The target is a PH domain-containing protein from Helicobacter.

Target sequence: MNGTKKKEIESWLDSLKIALLESDSQKAFEITQNLPFNTDFIETIQHNDNDMLEYLNIAKELITQTIHLLHENKNSTRMQLDKIRQTRLFFM

Starting nanobody (VHH), numbered sequentially along the chain: QVQLVESGGGLVQAGGSLRLSCAASGRTFLIDSMGWFRQAPGKEREIVGAIRISSGRTYYADSVRGRVTISRDYAQNTVYLQMNSLKPEDTAVYYCAATIRYLRAGELRAENFDYWGQGTQVTVSS

All structures and effects described here were predicted by computation, not measured in experiments.

## Trial 1: R57→L

Binder R57, in CDR2, formed salt bridges with the target's D51 and E54. Taken on its own, R57→L was predicted to disfavor binding strongly, and the starting sequence remained the working design. The variant could not be placed reliably on the target. Leucine cannot pair with carboxylates, so this acidic patch probably needed arginine's charge and reach.

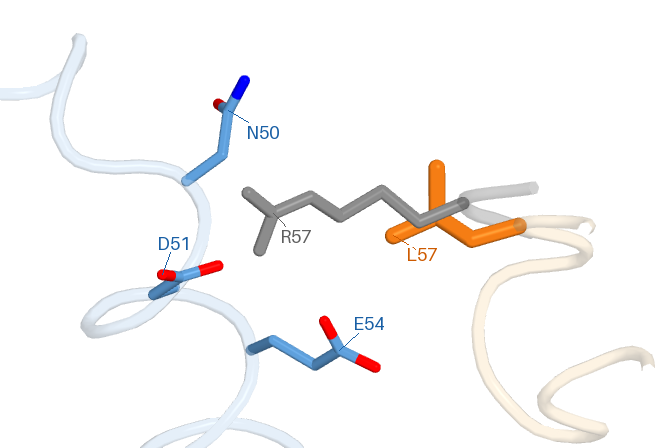
R57→L near target N50, D51 and E54, with the old side chain in gray, the new one in orange and target residues in blue. The close-ups each come from a single predicted structure, whose polar contacts are dashed; some don't hold up in repeat predictions, and the text doesn't count them.

## Trial 2: F29→Q/I100→D/Y115→L

F29, in CDR1, lay against target L20 and Q65. In CDR3, the backbone of I100 hydrogen-bonded to target K17, while Y115 only grazed target L21. In terms of predicted binding, the combination was a large step backward and was dropped. No dependable binding geometry emerged. Making two hydrophobic side chains polar may have been costly, but the mutations could not be judged separately.

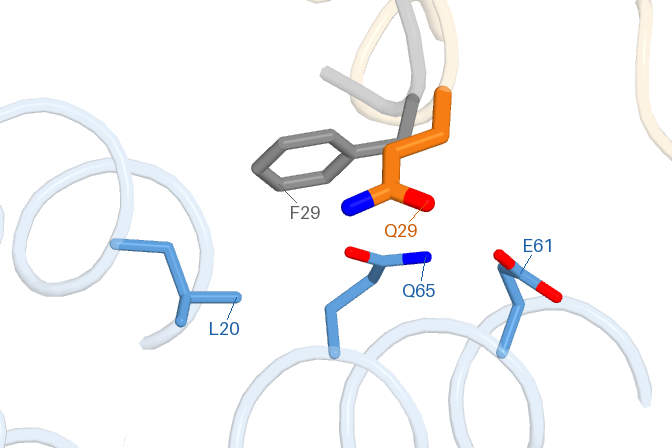
F29→Q, laid onto the earlier design's pose, with target L20, E61 and Q65.

## Trial 3: D32→E

D32, in CDR1, made a salt bridge with target K17. The modelled interaction of the D32→E variant lost much of its strength against the working design, so aspartate stayed. The complex was too uncertain to assign contacts. Since the charge was unchanged, glutamate's extra methylene may have been hard to accommodate.

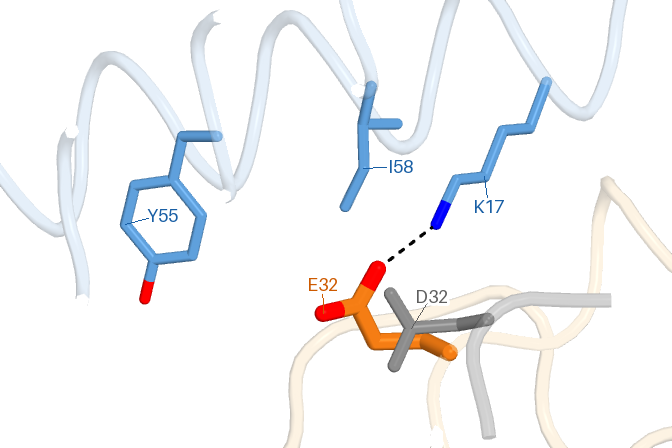
D32→E beside target K17, Y55 and I58.

## Trial 4: R104→K

R104, in CDR3, formed a salt bridge with target E10. For the R104→K variant, the computed strength of binding shrank sharply, and arginine was retained. Again, the binder had no trustworthy placement. Lysine keeps the charge but lacks the longer reach and flat, hydrogen-bonding guanidinium group of arginine, which may have mattered here.

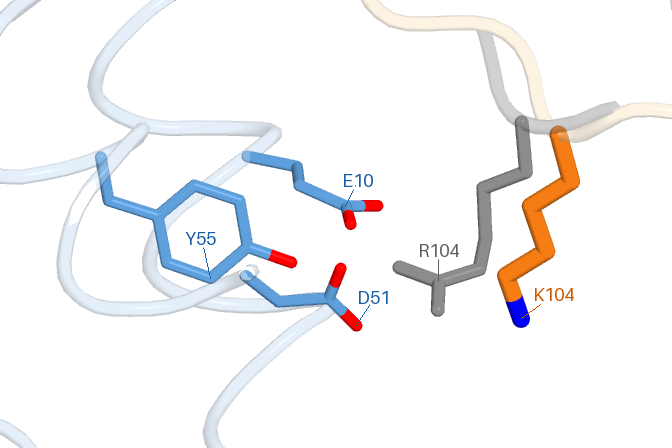
R104→K, superimposed on the earlier design's pose, with target E10, D51 and Y55.

## Trial 5: L30→F/S54→R/Y102→F

L30, in CDR1, rested on target K17 and L21, and S54, in CDR2, brushed target I58. Y102, in CDR3, packed against target E10, Y55 and I58, hydrogen-bonded to E54, and bonded through its backbone to D14. Taken together, these mutations were predicted to favor binding strongly, and the variant became the working design.

F30 kept the leucine's partners and also reached target L20, L62 and Q65, while neighboring F29 shifted from target L20 and Q65 onto I58, E61 and L62. Binder R54 lay along target E54 and I58, though near the like charge of K17. F102 gave up target E54 and I58 but picked up L13. Binder R27 lost a hydrogen bond to the backbone of target L21. Broader hydrophobic coverage of the target's helices plausibly outweighed the lost polar contacts, although no single mutation could be credited.

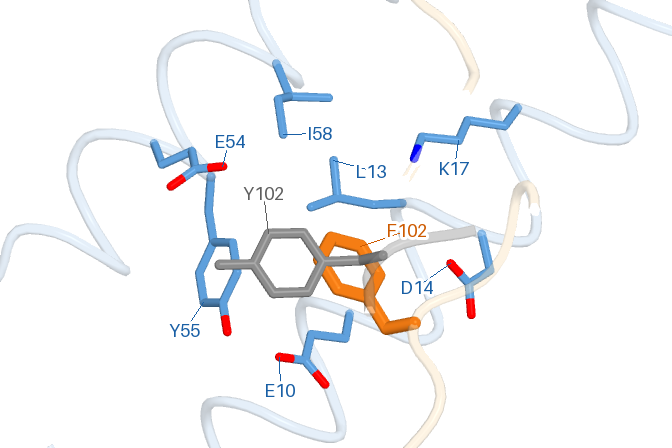
Y102→F among target E10, L13, D14, K17, E54, Y55 and I58.

## Trial 6: F30→L/F102→Y/A105→E

F30 spanned target K17, L20, L21, L62 and Q65, and F102 contacted E10, L13, D14 and Y55. A105, in CDR3, had no stable partner. In terms of predicted binding, these two reversions plus A105→E were a major step backward and were discarded.

L30 reached only target K17 and L21, and F29 left I58 and E61. Y102 hydrogen-bonded to target D51 but lost L13 and D14, while E105 found no lasting contact. Salt bridges returned from binder D32 to target K17 and from binder R57 to target E54, yet apparently could not make up for the reduced packing. The added negative charge may also have contributed.

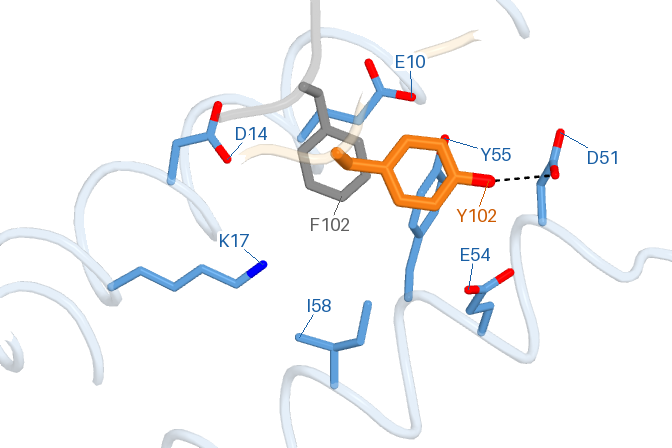
F102→Y with target E10, D14, K17, D51, E54, Y55 and I58.

## Trial 7: R54→G/F102→T/R104→D

Binder R54 lay against target E54 and I58, F102 covered target E10, L13 and Y55, and R104 sat near the positively charged target K7. The modelled interaction of this variant lost strength against the working design, which was kept.

D104 turned the likely repulsion from K7 into a salt bridge. However, G54 scarcely met target E54, and T102 held only E10 and the backbone bond to D14. The smaller side chains probably surrendered more than the new charge pair supplied.

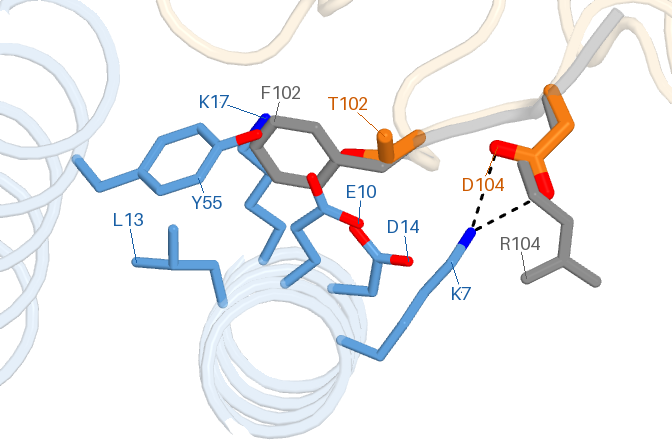
F102→T/R104→D with target K7, E10, L13, D14, K17 and Y55.

## Trial 8: F102→I

The ring of F102 rested on target E10, L13 and Y55, and its backbone bonded to D14. For the F102→I variant, the predicted strength of binding persisted at about the same level, so phenylalanine stayed. Isoleucine lost L13 but preserved the other contacts. This suggested that a sizable hydrophobic side chain was enough, even without an aromatic ring.

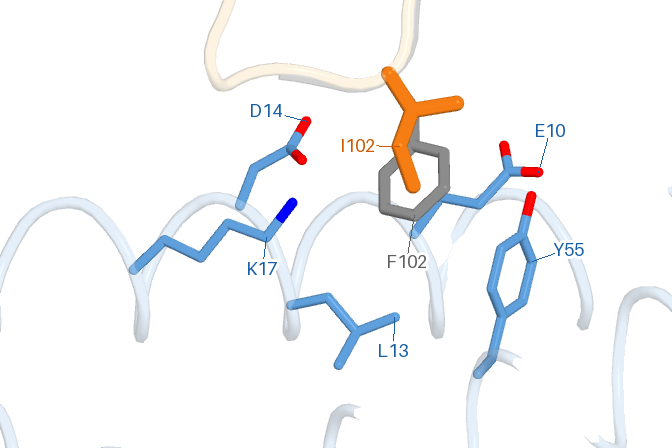
F102→I next to target E10, L13, D14, K17 and Y55.

## Trial 9: R101→Y

R101, in CDR3, packed against target D14. Taken on its own, R101→Y appeared in the predictions to disfavor binding heavily, and it was not kept. No credible complex was obtained. Although arginine made no salt bridge here, its flexible, positive side chain may have suited the acidic D14 better than a rigid, neutral ring.

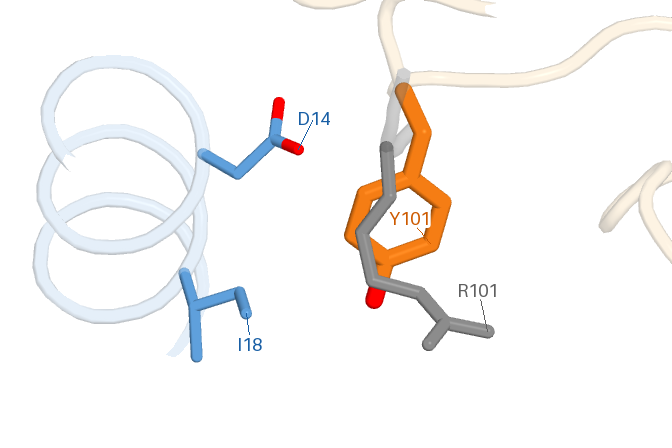
R101→Y near target D14 and I18.

## Trial 10: R101→N

The same arginine, lying against target D14, was next replaced with a small polar residue. In terms of computed binding, R101→N fell far behind the working design and was set aside. Its position on the target was unresolved. Asparagine can hydrogen-bond, so polarity alone seemed insufficient without arginine's length or charge.

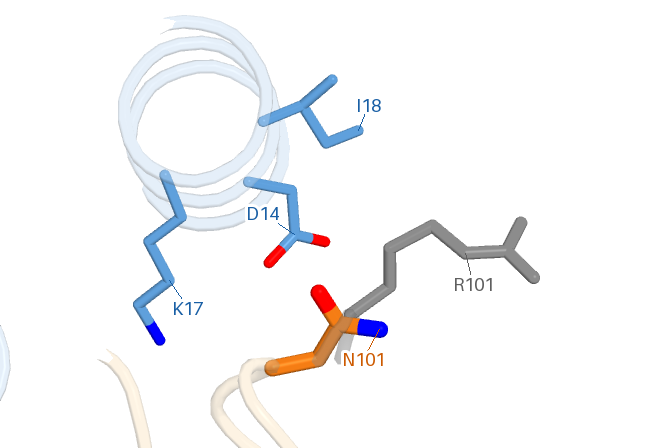
R101→N beside target D14, K17 and I18.

## Trial 11: F30→V/R101→K/F102→P

F30 filled the target patch around L20, L21 and L62, R101 lay on D14, and F102 packed against E10, L13 and Y55. The variant's interaction was predicted to be much weaker than that of the working design, which stood unchanged.

V30 contacted only target K17 and L21. K101 hardly touched D14 despite retaining the charge, and P102 merely skimmed E10 and Y55. Proline has no backbone NH to donate, which could explain the missing bond to D14. Binder F29 also slid from target I58 toward L20 and Q65. Contacts thinned at every mutated site, so the blame could not be apportioned.

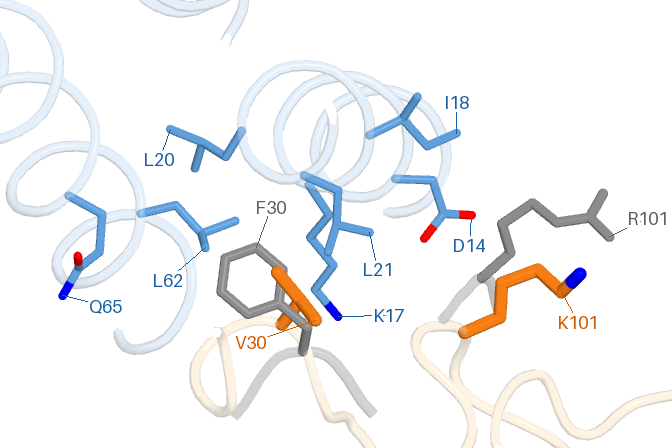
F30→V/R101→K with target D14, K17, I18, L20, L21, L62 and Q65.

## Trial 12: D32→N

In the working design, D32 no longer formed its original salt bridge and only grazed target K17. For the D32→N variant, the predicted strength of binding grew, and it became the new working design.

N32 lightly touched target K17 and E54, too small a change in contacts to explain the gain. Asparagine may have helped by removing a poorly paired negative charge near target E54 while keeping aspartate's size. That reading also fits the earlier result with the longer, still acidic glutamate.

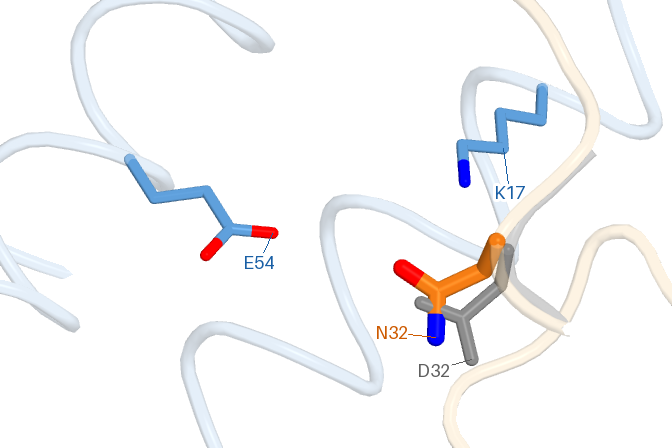
D32→N with target K17 and E54.

## Trial 13: F30→L/S55→H/I100→Q

F30 and I100 now both packed against target K17 and L21 and made backbone hydrogen bonds to K17, with F30 extending to L20, L62 and Q65. Binder S55, in CDR2, just reached target E54. Together, the mutations were predicted to disfavor binding strongly, and none was carried forward.

The variant had no well-defined placement. A smaller residue at 30 and a polar one at 100 may have uncovered the target's leucines, though an effect of the bulkier H55 could not be excluded.

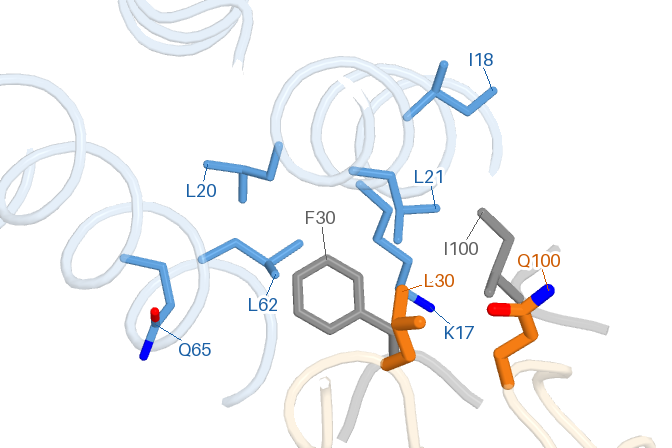
F30→L/I100→Q near target K17, I18, L20, L21, L62 and Q65.

## Trial 14: F102→R

F102 still lay on target E10, L13 and Y55, with its backbone bonded to D14. In terms of modelled binding, F102→R was a large setback and was rejected.

R102 formed a salt bridge with target E10 and a hydrogen bond to Y55, and binder R54 gained a salt bridge with target E54. However, the packing on L13 and Y55 and the bond to D14 disappeared. Compared with the tolerated isoleucine, this suggested that nonpolar contact with Y55 and the backbone bond mattered more than extra charge pairs.

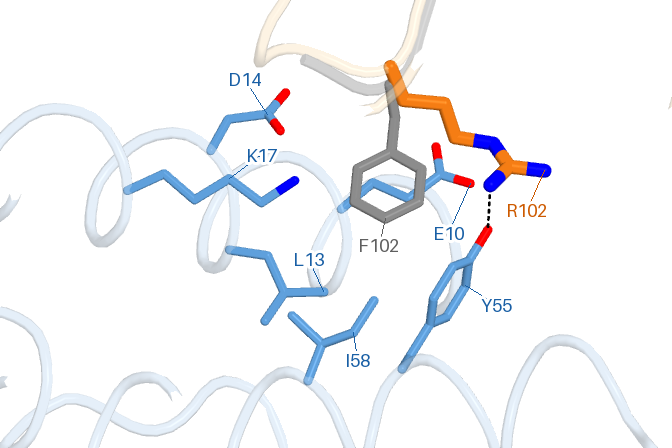
F102→R among target E10, L13, D14, K17, Y55 and I58.

## Trial 15: F29→V

Binder F29 packed against target I58, E61 and L62. The computed interaction of the F29→V variant lost considerable strength, so phenylalanine remained.

Valine reached only E61. Nearby, binder R27 lost its contact with target L21, and F30 lost its backbone bond to target K17. Hydrophobicity alone seemed inadequate: the large ring probably both covered I58 and L62 and helped seat the rest of CDR1.

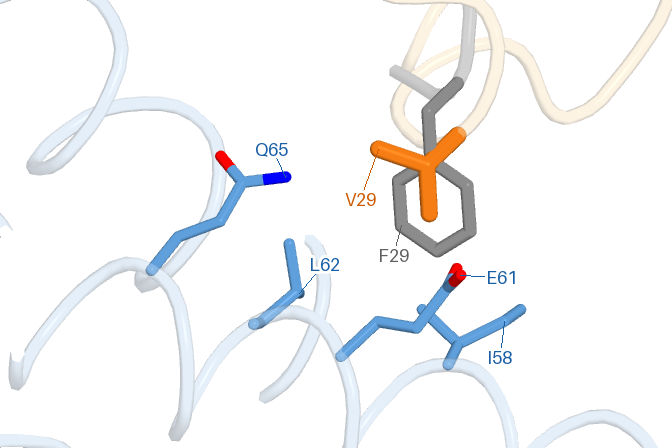
F29→V with target I58, E61, L62 and Q65.

## Trial 16: F30→L/F102→T/R109→T

F30 covered target K17, L20, L21, L62 and Q65, and F102 engaged E10, L13, D14 and Y55. R109, in CDR3, made no consistent target contact. For this variant, the predicted strength of binding dropped steeply, leaving the working design in place.

L30 retreated to target K17 and L21, T102 kept only E10 and Y55, and T109 stayed out of steady contact. Binder F29 lost target I58, and I100 lost L21. New hydrogen bonds from binder R27 to the backbone of target L20 and L21 apparently did not offset the reduced packing, although the mutations' separate effects were unknown.

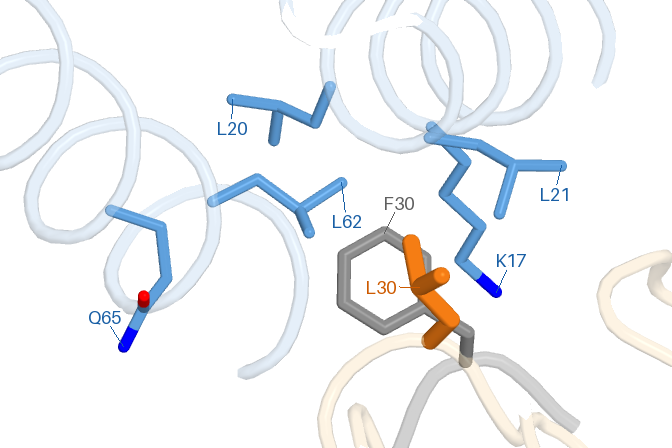
F30→L beside target K17, L20, L21, L62 and Q65.

## What the predictions favor

The best design came from trial 12 and carried L30→F/D32→N/S54→R/Y102→F. It was predicted to bind far better than the starting nanobody, with moderate confidence in the modelled interface.

Final sequence: QVQLVESGGGLVQAGGSLRLSCAASGRTFFINSMGWFRQAPGKEREIVGAIRIRSGRTYYADSVRGRVTISRDYAQNTVYLQMNSLKPEDTAVYYCAATIRFLRAGELRAENFDYWGQGTQVTVSS

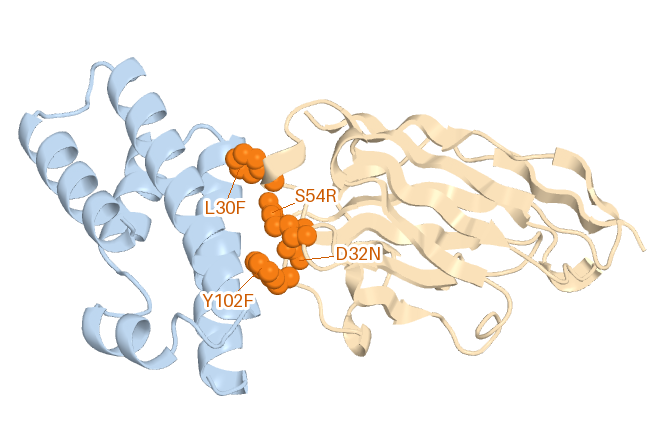
The whole final complex, with the target in pale blue, the binder in pale orange and the side chains that differ from the start as orange spheres.

The predictions favor large hydrophobic side chains on this target's helices. Binder F29 and F30 cover the patch formed by target L20, L21, I58 and L62, with I100 alongside on K17 and L21. The evidence is direct for F29, whereas positions 30 and 100 changed only in combinations. Position 102 suits phenylalanine or isoleucine, packed against target Y55 with its backbone bonded to D14.

Around this core, they favor arginine facing the target's acidic residues: binder R57 at D51, R101 at D14 and R104 at E10. Binder R54 adds packing on target E54 and I58, though its own contribution was never isolated. Position 32 suits a short, neutral amide.

The changes to avoid, by these predictions, are shrinking the CDR1 rings, lengthening the acid at 32, putting a charge at 102, and replacing the arginines at 57, 101 or 104, even with lysine at 104. New salt bridges did not rescue any variant that gave up hydrophobic packing.